Target, the toxin HicA: MSGKLPILSSKEVISILNKLGFEVIRQKGSHLFLRHGDGRCTVVPVHANKDIGRGLLKRILDEISMPRDEFLKLVK

Starting antibody Fv: VH: QITLKESGPTLVKPTQTLTLTCTVSGFDQTFPNMNWIRQPPGKALEWLGVILVGGRKRYNAAFMSRLTITKDNSKNQVVLTMNNMDPVDTATYYCARIVALNPTDINTYWGQGTLVTVSS VL: DIQMTQSPSSLSASVGDRVTITCKASQDVFFFLAWYQQKPGKAPKLLIYDASNRATGVPDRFSGSGYGTDFTFTISSLQPEDIATYFCQQLRKLPYTFGQGTKLEIK

Computed backbone of the complex, before any changes:
Amino acid sequence: MSGKLPILSSKEVISILNKLGFEVIRQKGSHLFLRHGDGRCTVVPVHANKDIGRGLLKRILDEISMPRDEFLKLVK
Amino acid sequence: QITLKESGPTLVKPTQTLTLTCTVSGFDQTFPNMNWIRQPPGKALEWLGVILVGGRKRYNAAFMSRLTITKDNSKNQVVLTMNNMDPVDTATYYCARIVALNPTDINTYWGQGTLVTVSS
Amino acid sequence: DIQMTQSPSSLSASVGDRVTITCKASQDVFFFLAWYQQKPGKAPKLLIYDASNRATGVPDRFSGSGYGTDFTFTISSLQPEDIATYFCQQLRKLPYTFGQGTKLEIK
Repeated sequence: MSGKLPILSSKEVISILNKLGFEVIRQKGSHLFLRHGDGRCTVVPVHANKDIGRGLLKRILDEISMPRDEFLKLVK
Repeated sequence: QITLKESGPTLVKPTQTLTLTCTVSGFDQTFPNMNWIRQPPGKALEWLGVILVGGRKRYNAAFMSRLTITKDNSKNQVVLTMNNMDPVDTATYYCARIVALNPTDINTYWGQGTLVTVSS
Repeated sequence: DIQMTQSPSSLSASVGDRVTITCKASQDVFFFLAWYQQKPGKAPKLLIYDASNRATGVPDRFSGSGYGTDFTFTISSLQPEDIATYFCQQLRKLPYTFGQGTKLEIK
């Protein structure tokens, strides 16, 4: 049985990425680009008062090589 | 001063297992993410896989059935193991850190490479 | 996997010429693209990161541009020491794929 990924705000997703060592390196339109010192990258769309859906969060976790189970520990 | 050096055999027979070691020095605390990349003679570079700081591994799907990357933090070494070698696997093998350290100053580090020939 | 296609495969030019090499990605890589120089028997050397930023110590004659899927690498005035093979690499998604290379020769 797989656990459900949460629905999080863009601010919450960025905050978790910051704790994981990702820094914003650029913004272009509604997209924030983040990079870890080890070169892993991801893109987070930022819209005021909008949440990141589960599908997009799954894609972000895959881009940063973060297993669901480890990610869920960070949310709690 | 960061340095990377590949070591291991230069000649392997078909079906044998290749083991290459990358020795890493010049990092203060955290053993960096280490990539393995190869280049067949006269051909493009091929990314094989990476081992991350936390020990998690990611492999190129084309090689993942034969490929294992491990690390030994006590020796500052990353080890590539590739099973069932074939003459088409003849290539120069590199260990490398191919990523930026910060947005204003980027440093990548490649080992010198070691040519591995696979032949009878 | 994201495929990286370079053009041309080889190129011959004179000292002082402007040289342009292109790289196309099969999927959007935004600006997560690097350019490398590789001389025979040597490891690749990073020239450009994030599509347009020169790496430390890289001469001004080397530049890059592009975003998304279409990227250009330029040598503004070719020097004799620039004889090499040049590669692009996308850094958006694993596996971090490389272009097939452009061999540059001096006439």

Residues are numbered sequentially along each chain, not by an antibody scheme, and binder residues are marked VH or VL. The site on HicA has a strand surface, where hydrophobic I25, F33, C41 and V43 lie among basic R26, K28, R35 and R40. It also takes in a loop at G37 and D38, and a largely helical stretch bearing S65 and acidic D62, E63 and E70.

At the start, VL F30, F31 and F32 cover the strands, and VL D50 pairs with target R35. VH R56, VH R58 and VL R92 reach the acidic stretch. All structures and binding outcomes here are predictions, with no measurements behind them.

## Trial 1: CDR-H3 and CDR-L3

Computed against the starting design, VH A100I/L101I with VL Y96W is strongly positive for binding. VH A100 rests against target R35, while the larger I100 also reaches G37 and forms a backbone-to-backbone hydrogen bond with it. VH 101 gives up a faint contact with G37, VL W96 begins to graze target G39, and VH N33 loses its hydrogen bond to target D38.

A closer fit around the target loop may explain the gain, though no single replacement can take the credit. All three are carried forward.

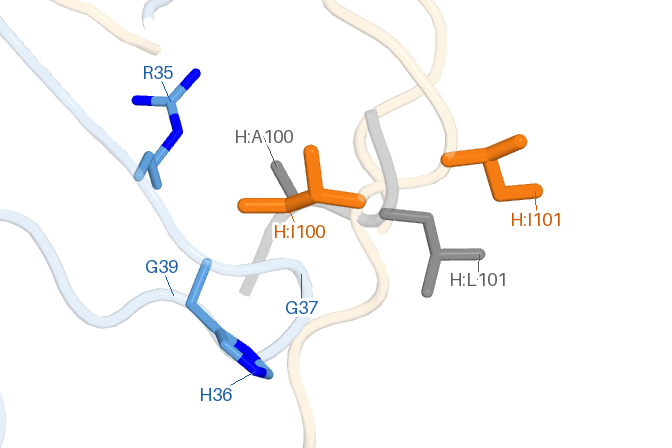
VH A100I/L101I near target R35, H36, G37 and G39, with old side chains gray, new ones orange and target residues blue. Here and below, any dashes link polar atoms that lie close in one sampled model; the text goes by what most predictions agree on, which may be fewer bonds.

## Trial 2: VL position 30

If VL F30L is tested, it is predicted to come out far behind the best design so far. In that design, this CDR-L1 phenylalanine lies against target H31, F33 and V43. Leucine keeps F33 and V43 but misses H31, and VL R92 comes near the like-charged target R59. Hydrophobicity alone seems insufficient where a broad, flat ring can cover more of the strands. VL F30 stays.

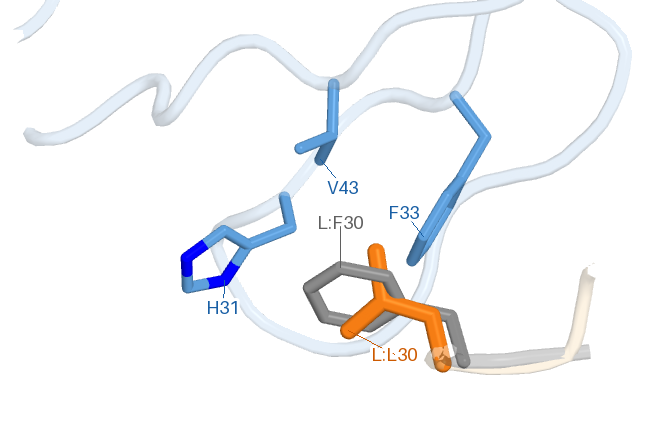
VL F30L beside target H31, F33 and V43.

## Trial 3: CDR-H3 and CDR-L1

Status of VH I100V/I106M with VL V29I: predicted affinity is about that of the best design so far. VH V100 preserves the contacts with target R35 and G37, including the backbone hydrogen bond, so a smaller branched side chain appears adequate. VH 106 still only brushes R35, and VL 29 makes no lasting contact. VH P103 now meets target E23 and I25, while VL R92 approaches target R59. With no net benefit, the set is left behind.

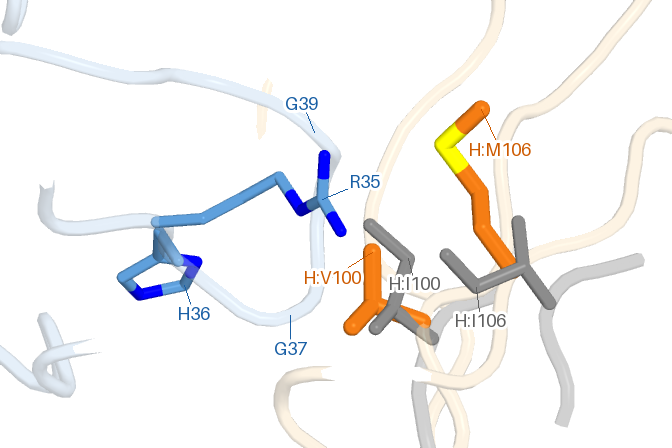
VH I100V/I106M with target R35, H36, G37 and G39.

## Trial 4: Serine at VL 31

VL F31S appears highly detrimental to predicted binding compared with the best design so far. The CDR-L1 phenylalanine spans target I25, R26 and F33. With serine, the complex cannot be modelled reliably, so its new contacts are unknown. A small hydroxyl side chain would presumably leave this strand patch uncovered. VL F31 is kept.

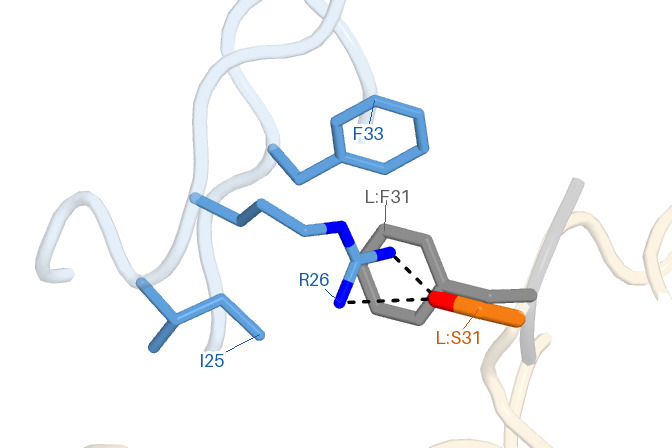
VL F31S beside target I25, R26 and F33.

## Trial 5: VL position 53

Consider VL N53Q, which tends to leave computed binding level with the best design so far. Neither asparagine nor glutamine at this CDR-L2 position holds a contact with HicA. Lengthening the amide side chain apparently brings no partner within reach, and the replacement is not adopted.

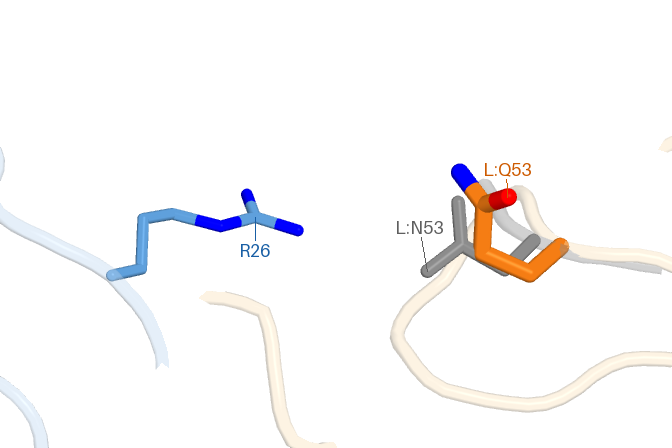
VL N53Q with target R26.

## Trial 6: CDR-H2 and CDR-L3

Computed against the best design so far, VH L52E/V53I with VL L94Y is strongly negative for binding. VH L52 leans on target R40, whereas glutamate only skims R40 and S65, forming no salt bridge despite its complementary charge. VL Y94 also just skims those residues, and VH 53 stays out of contact.

VH N33 regains its hydrogen bond to target D38, but VH R58 loses its packing against S65 and VH I100 its backbone bond to target G37. Lost hydrophobic cover on R40 is a plausible cause, although the replacements are not separated. None is kept.

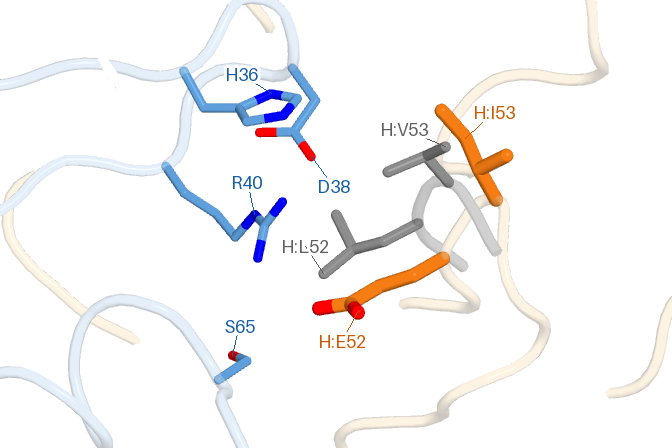
VH L52E/V53I near target H36, D38, R40 and S65.

## Trial 7: Around target R35

If VH I100S/I106Y with VL D50W is tested, it is expected to fall far behind the best design so far. All three original residues meet target R35: VH I100 by packing, VH I106 by a light touch, and VL D50 by a salt bridge. The variant has no dependable modelled placement. Tryptophan cannot supply the negative charge and serine offers little nonpolar surface, so either could contribute, as could the bulk of tyrosine. The set is discarded.

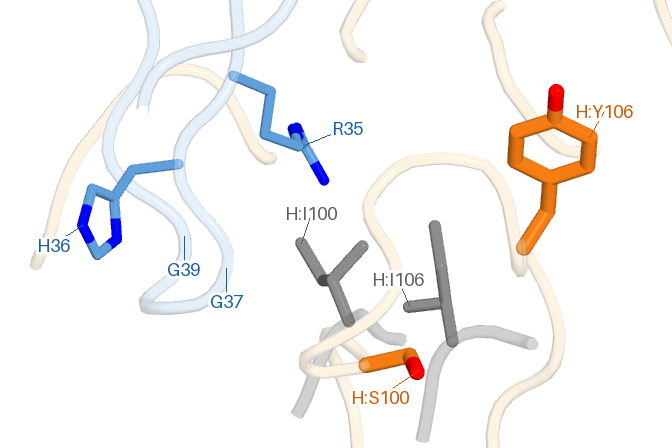
VH I100S/I106Y near target R35, H36, G37 and G39.

## Trial 8: CDR-H1, CDR-L2 and CDR-L3

Status of VH N33V with VL D50N/L91M: predicted affinity is greatly diminished versus the best design so far. Beforehand, VH N33 sits against target D38, VL D50 pairs with target R35, and VL L91 grazes target C41. Afterward, the arrangement is too uncertain to read. Asparagine keeps roughly the shape of aspartate without its charge, which suggests the salt bridge matters, but the other replacements may share the blame. All are dropped.

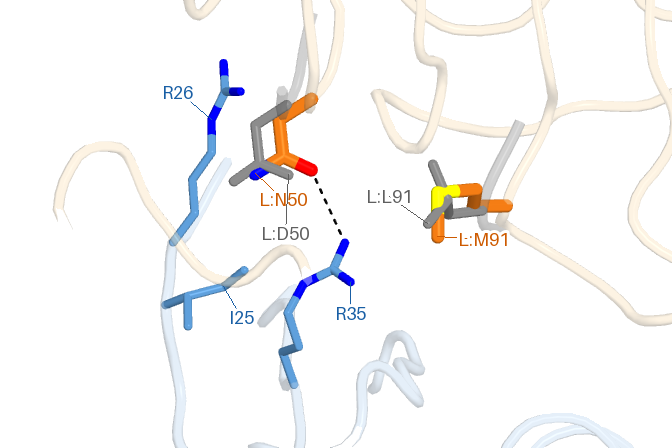
VL D50N/L91M with target I25, R26 and R35.

## Trial 9: CDR-H2 and CDR-L2

VH R56K/R58Q with VL N53R appears detrimental to modelled binding relative to the best design so far. VH R56 forms a salt bridge with target E70, hydrogen bonds to the S65 backbone, and lies along S65 and P67. Lysine retains only the salt bridge. VH R58 pairs with target D62 and hydrogen bonds to its backbone and to S65, whereas glutamine merely rests against S65.

VL 53 remains unengaged, VH I100 loses its backbone bond to target G37, and VL R92 nears target R59. Arginine probably suits this acidic stretch because it combines charge with several hydrogen-bond donors. The set is not carried forward.

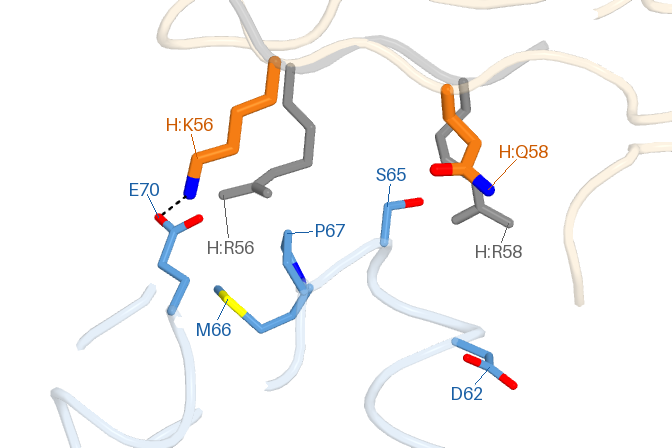
VH R56K/R58Q facing target D62, S65, M66, P67 and E70.

## Trial 10: VL position 92

Consider VL R92H, which tends to worsen predicted binding against the best design so far. The CDR-L3 arginine forms a salt bridge with E63 on a target helix. Histidine, shorter and mostly neutral, makes a hydrogen bond instead. The charge pair seems worth having even with positive target R59 in the neighborhood, so VL R92 stays.

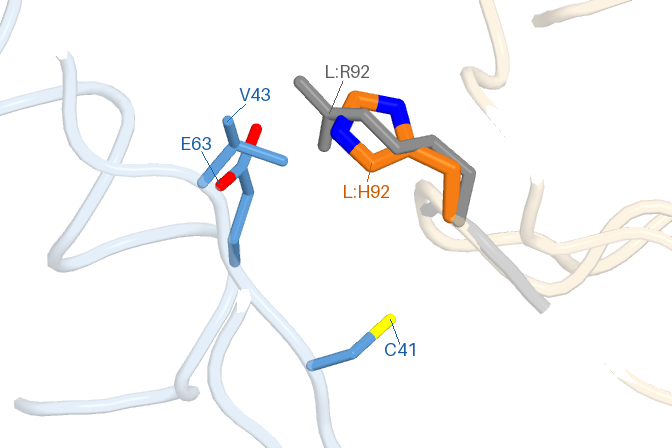
VL R92H near target C41, V43 and E63.

## Trial 11: VL position 50

Computed against the best design so far, VL D50Y is sharply negative for binding. Tyrosine cannot reproduce the salt bridge to target R35, and no trustworthy bound arrangement emerges. Here, changing this CDR-L2 position alone is enough for a large setback. Lost charge would also fit trials 7 and 8, though crowding by the ring may add to it. VL D50 is retained.

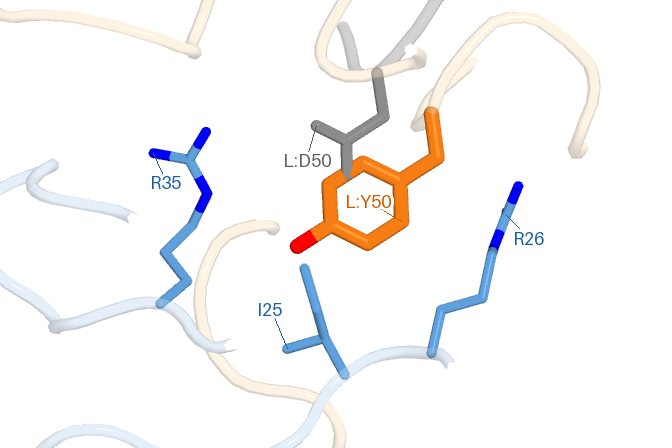
VL D50Y with target I25, R26 and R35.

## Trial 12: CDR-H2, CDR-H3 and CDR-L2

If VH L52F/V99Y with VL D50K is tested, the prediction puts it far behind the best design so far. The antibody settles differently on HicA. VH 52 moves from target R40 to R35, G37 and G39, and the faint contact of VH 99 shifts from G37 to D38. VL K50 loses the bridge to R35 and only brushes target S65. Repulsion between lysine and R35 could drive the shift, but so could the added rings. None of these replacements is adopted.

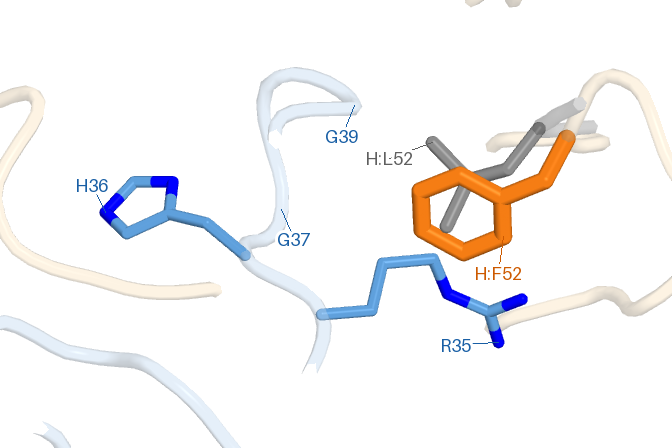
VH L52F near target R35, H36, G37 and G39, with the old binder laid onto the new pose.

## Trial 13: VL position 94

Status of VL L94F: predicted affinity is improved over the best design so far. Leucine at this CDR-L3 position hardly reaches target S65, while phenylalanine settles against target R40. VL F32 also gains packing with target R35 and VL W96 with G39, although VH N33 loses its packing with target D38 and VH I100 its backbone bond to G37.

An aromatic face can lie favorably along an arginine, which may explain the gain. Tyrosine only grazes R40 in trial 6, but it comes with VH replacements, so the rings cannot be compared directly. VL L94F is carried forward.

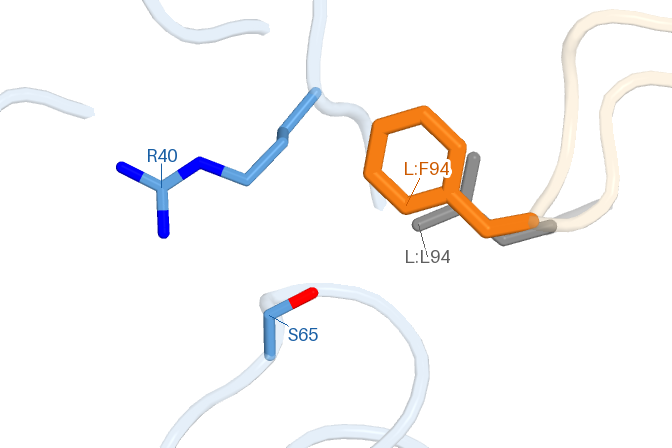
VL L94F beside target R40 and S65.

## Trial 14: Lysine at VL 55

VL A55K appears inconsequential for predicted binding next to the best design so far, which now includes VL F94. Neither side chain at this CDR-L2 position engages HicA, so the added charge seems to have no partner. Alanine stays.

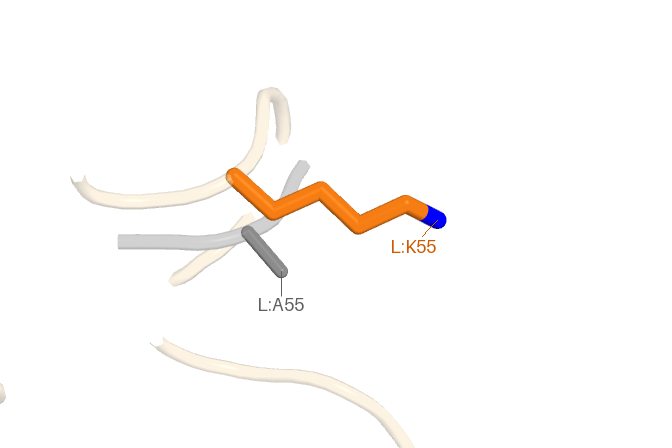
VL A55K, with no target residue close enough to be drawn.

## Trial 15: VH position 105

Consider VH D105L, which tends to leave modelled binding where the best design so far has it. This CDR-H3 position has no persistent target contact as either aspartate or leucine. Neighboring VH I106 draws closer to target R35 without an evident benefit, and the replacement is not kept.

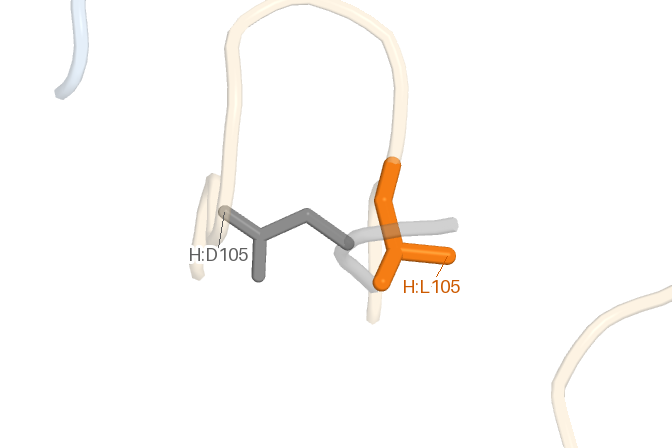
VH D105L, with no target residue near enough to show.

## Trial 16: CDR-H3 and CDR-L2

Computed against the best design so far, VH T104H/D105L with VL A55K is flat for binding. None of these positions holds onto HicA before or after. Combining the two preceding replacements and adding histidine reveals no joint benefit, so the design is unchanged.

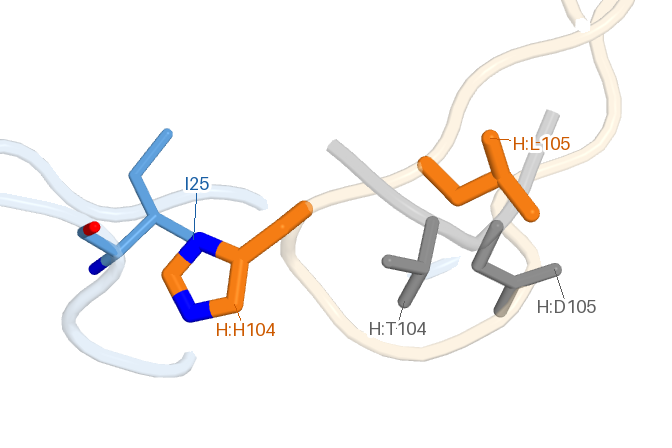
VH T104H/D105L with target I25, the old binder laid onto the new pose.

## Trial 17: Leucine at VL 55

If VL A55L is tested, it is expected to come out level with the best design so far. Leucine, like alanine and lysine, finds no stable contact with the target. The position seems indifferent to both charge and hydrophobic bulk, and alanine is again retained.

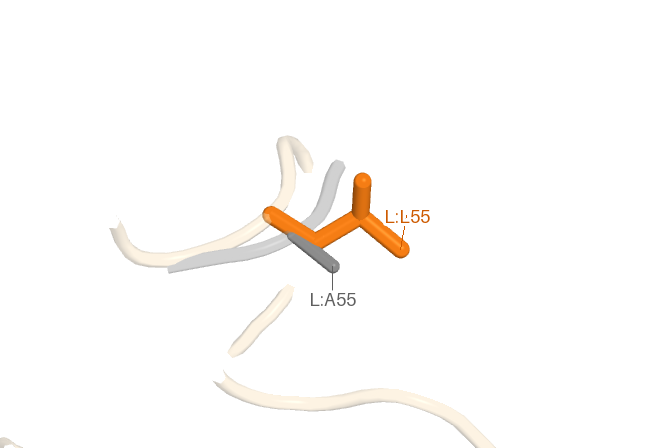
VL A55L, with no target residue within drawing distance.

## Trial 18: Asparagine at VL 31

Status of VL F31N: predicted affinity is greatly diminished versus the best design so far. The ring that covers target I25, R26 and F33 is gone, and the antibody can no longer be placed with confidence. Together with the serine result, this suggests the patch needs a large nonpolar side chain, though it does not establish that only a ring will do. VL F31 stays.

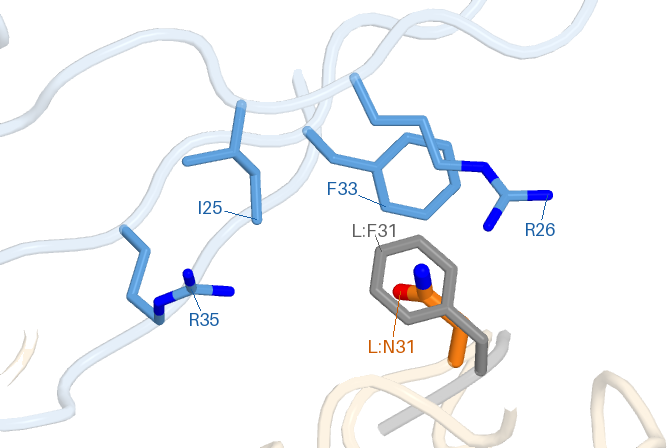
VL F31N near target I25, R26, F33 and R35.

## The resulting design

The overall best design carries VH A100I/L101I and VL L94F/Y96W, from trials 1 and 13. It is predicted to bind far better than the starting design, and its interface is modelled with confidence.

Its sequence: VH: QITLKESGPTLVKPTQTLTLTCTVSGFDQTFPNMNWIRQPPGKALEWLGVILVGGRKRYNAAFMSRLTITKDNSKNQVVLTMNNMDPVDTATYYCARIVIINPTDINTYWGQGTLVTVSS VL: DIQMTQSPSSLSASVGDRVTITCKASQDVFFFLAWYQQKPGKAPKLLIYDASNRATGVPDRFSGSGYGTDFTFTISSLQPEDIATYFCQQLRKFPWTFGQGTKLEIK

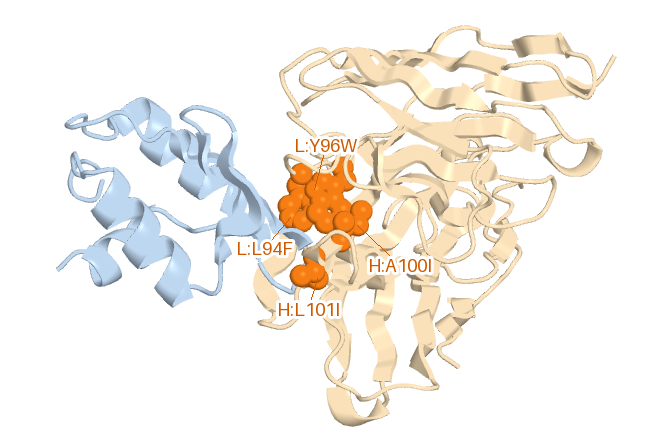
The whole final complex, with HicA pale blue, the binder pale orange and side chains that differ from the start as orange spheres.

## What HicA wants from a binder

The predictions favor aromatic cover on the target strands, with VL F30 over F33 and V43, and VL F31 over I25, R26 and F33. VL F32 adds to that cover but is never varied. They also favor aspartate at VL 50 opposite target R35, and phenylalanine at VL 94 against target R40, which VH L52 meets too.

Around target R35 to G39, they favor VH I100, VH I101 and VL W96 as a group, with valine apparently tolerated at VH 100. Along the acidic stretch they favor arginines: VL R92 for target E63, and VH R56 and R58, examined only together, for E70 and D62.

The replacements tried at VL 53, VL 55, VH 104 and VH 105 offer no predicted gain. The predictions argue against leucine at VL 30, small polar residues at VL 31, giving up the acid at VL 50, and trading the interface arginines for side chains with less charge or hydrogen-bonding reach.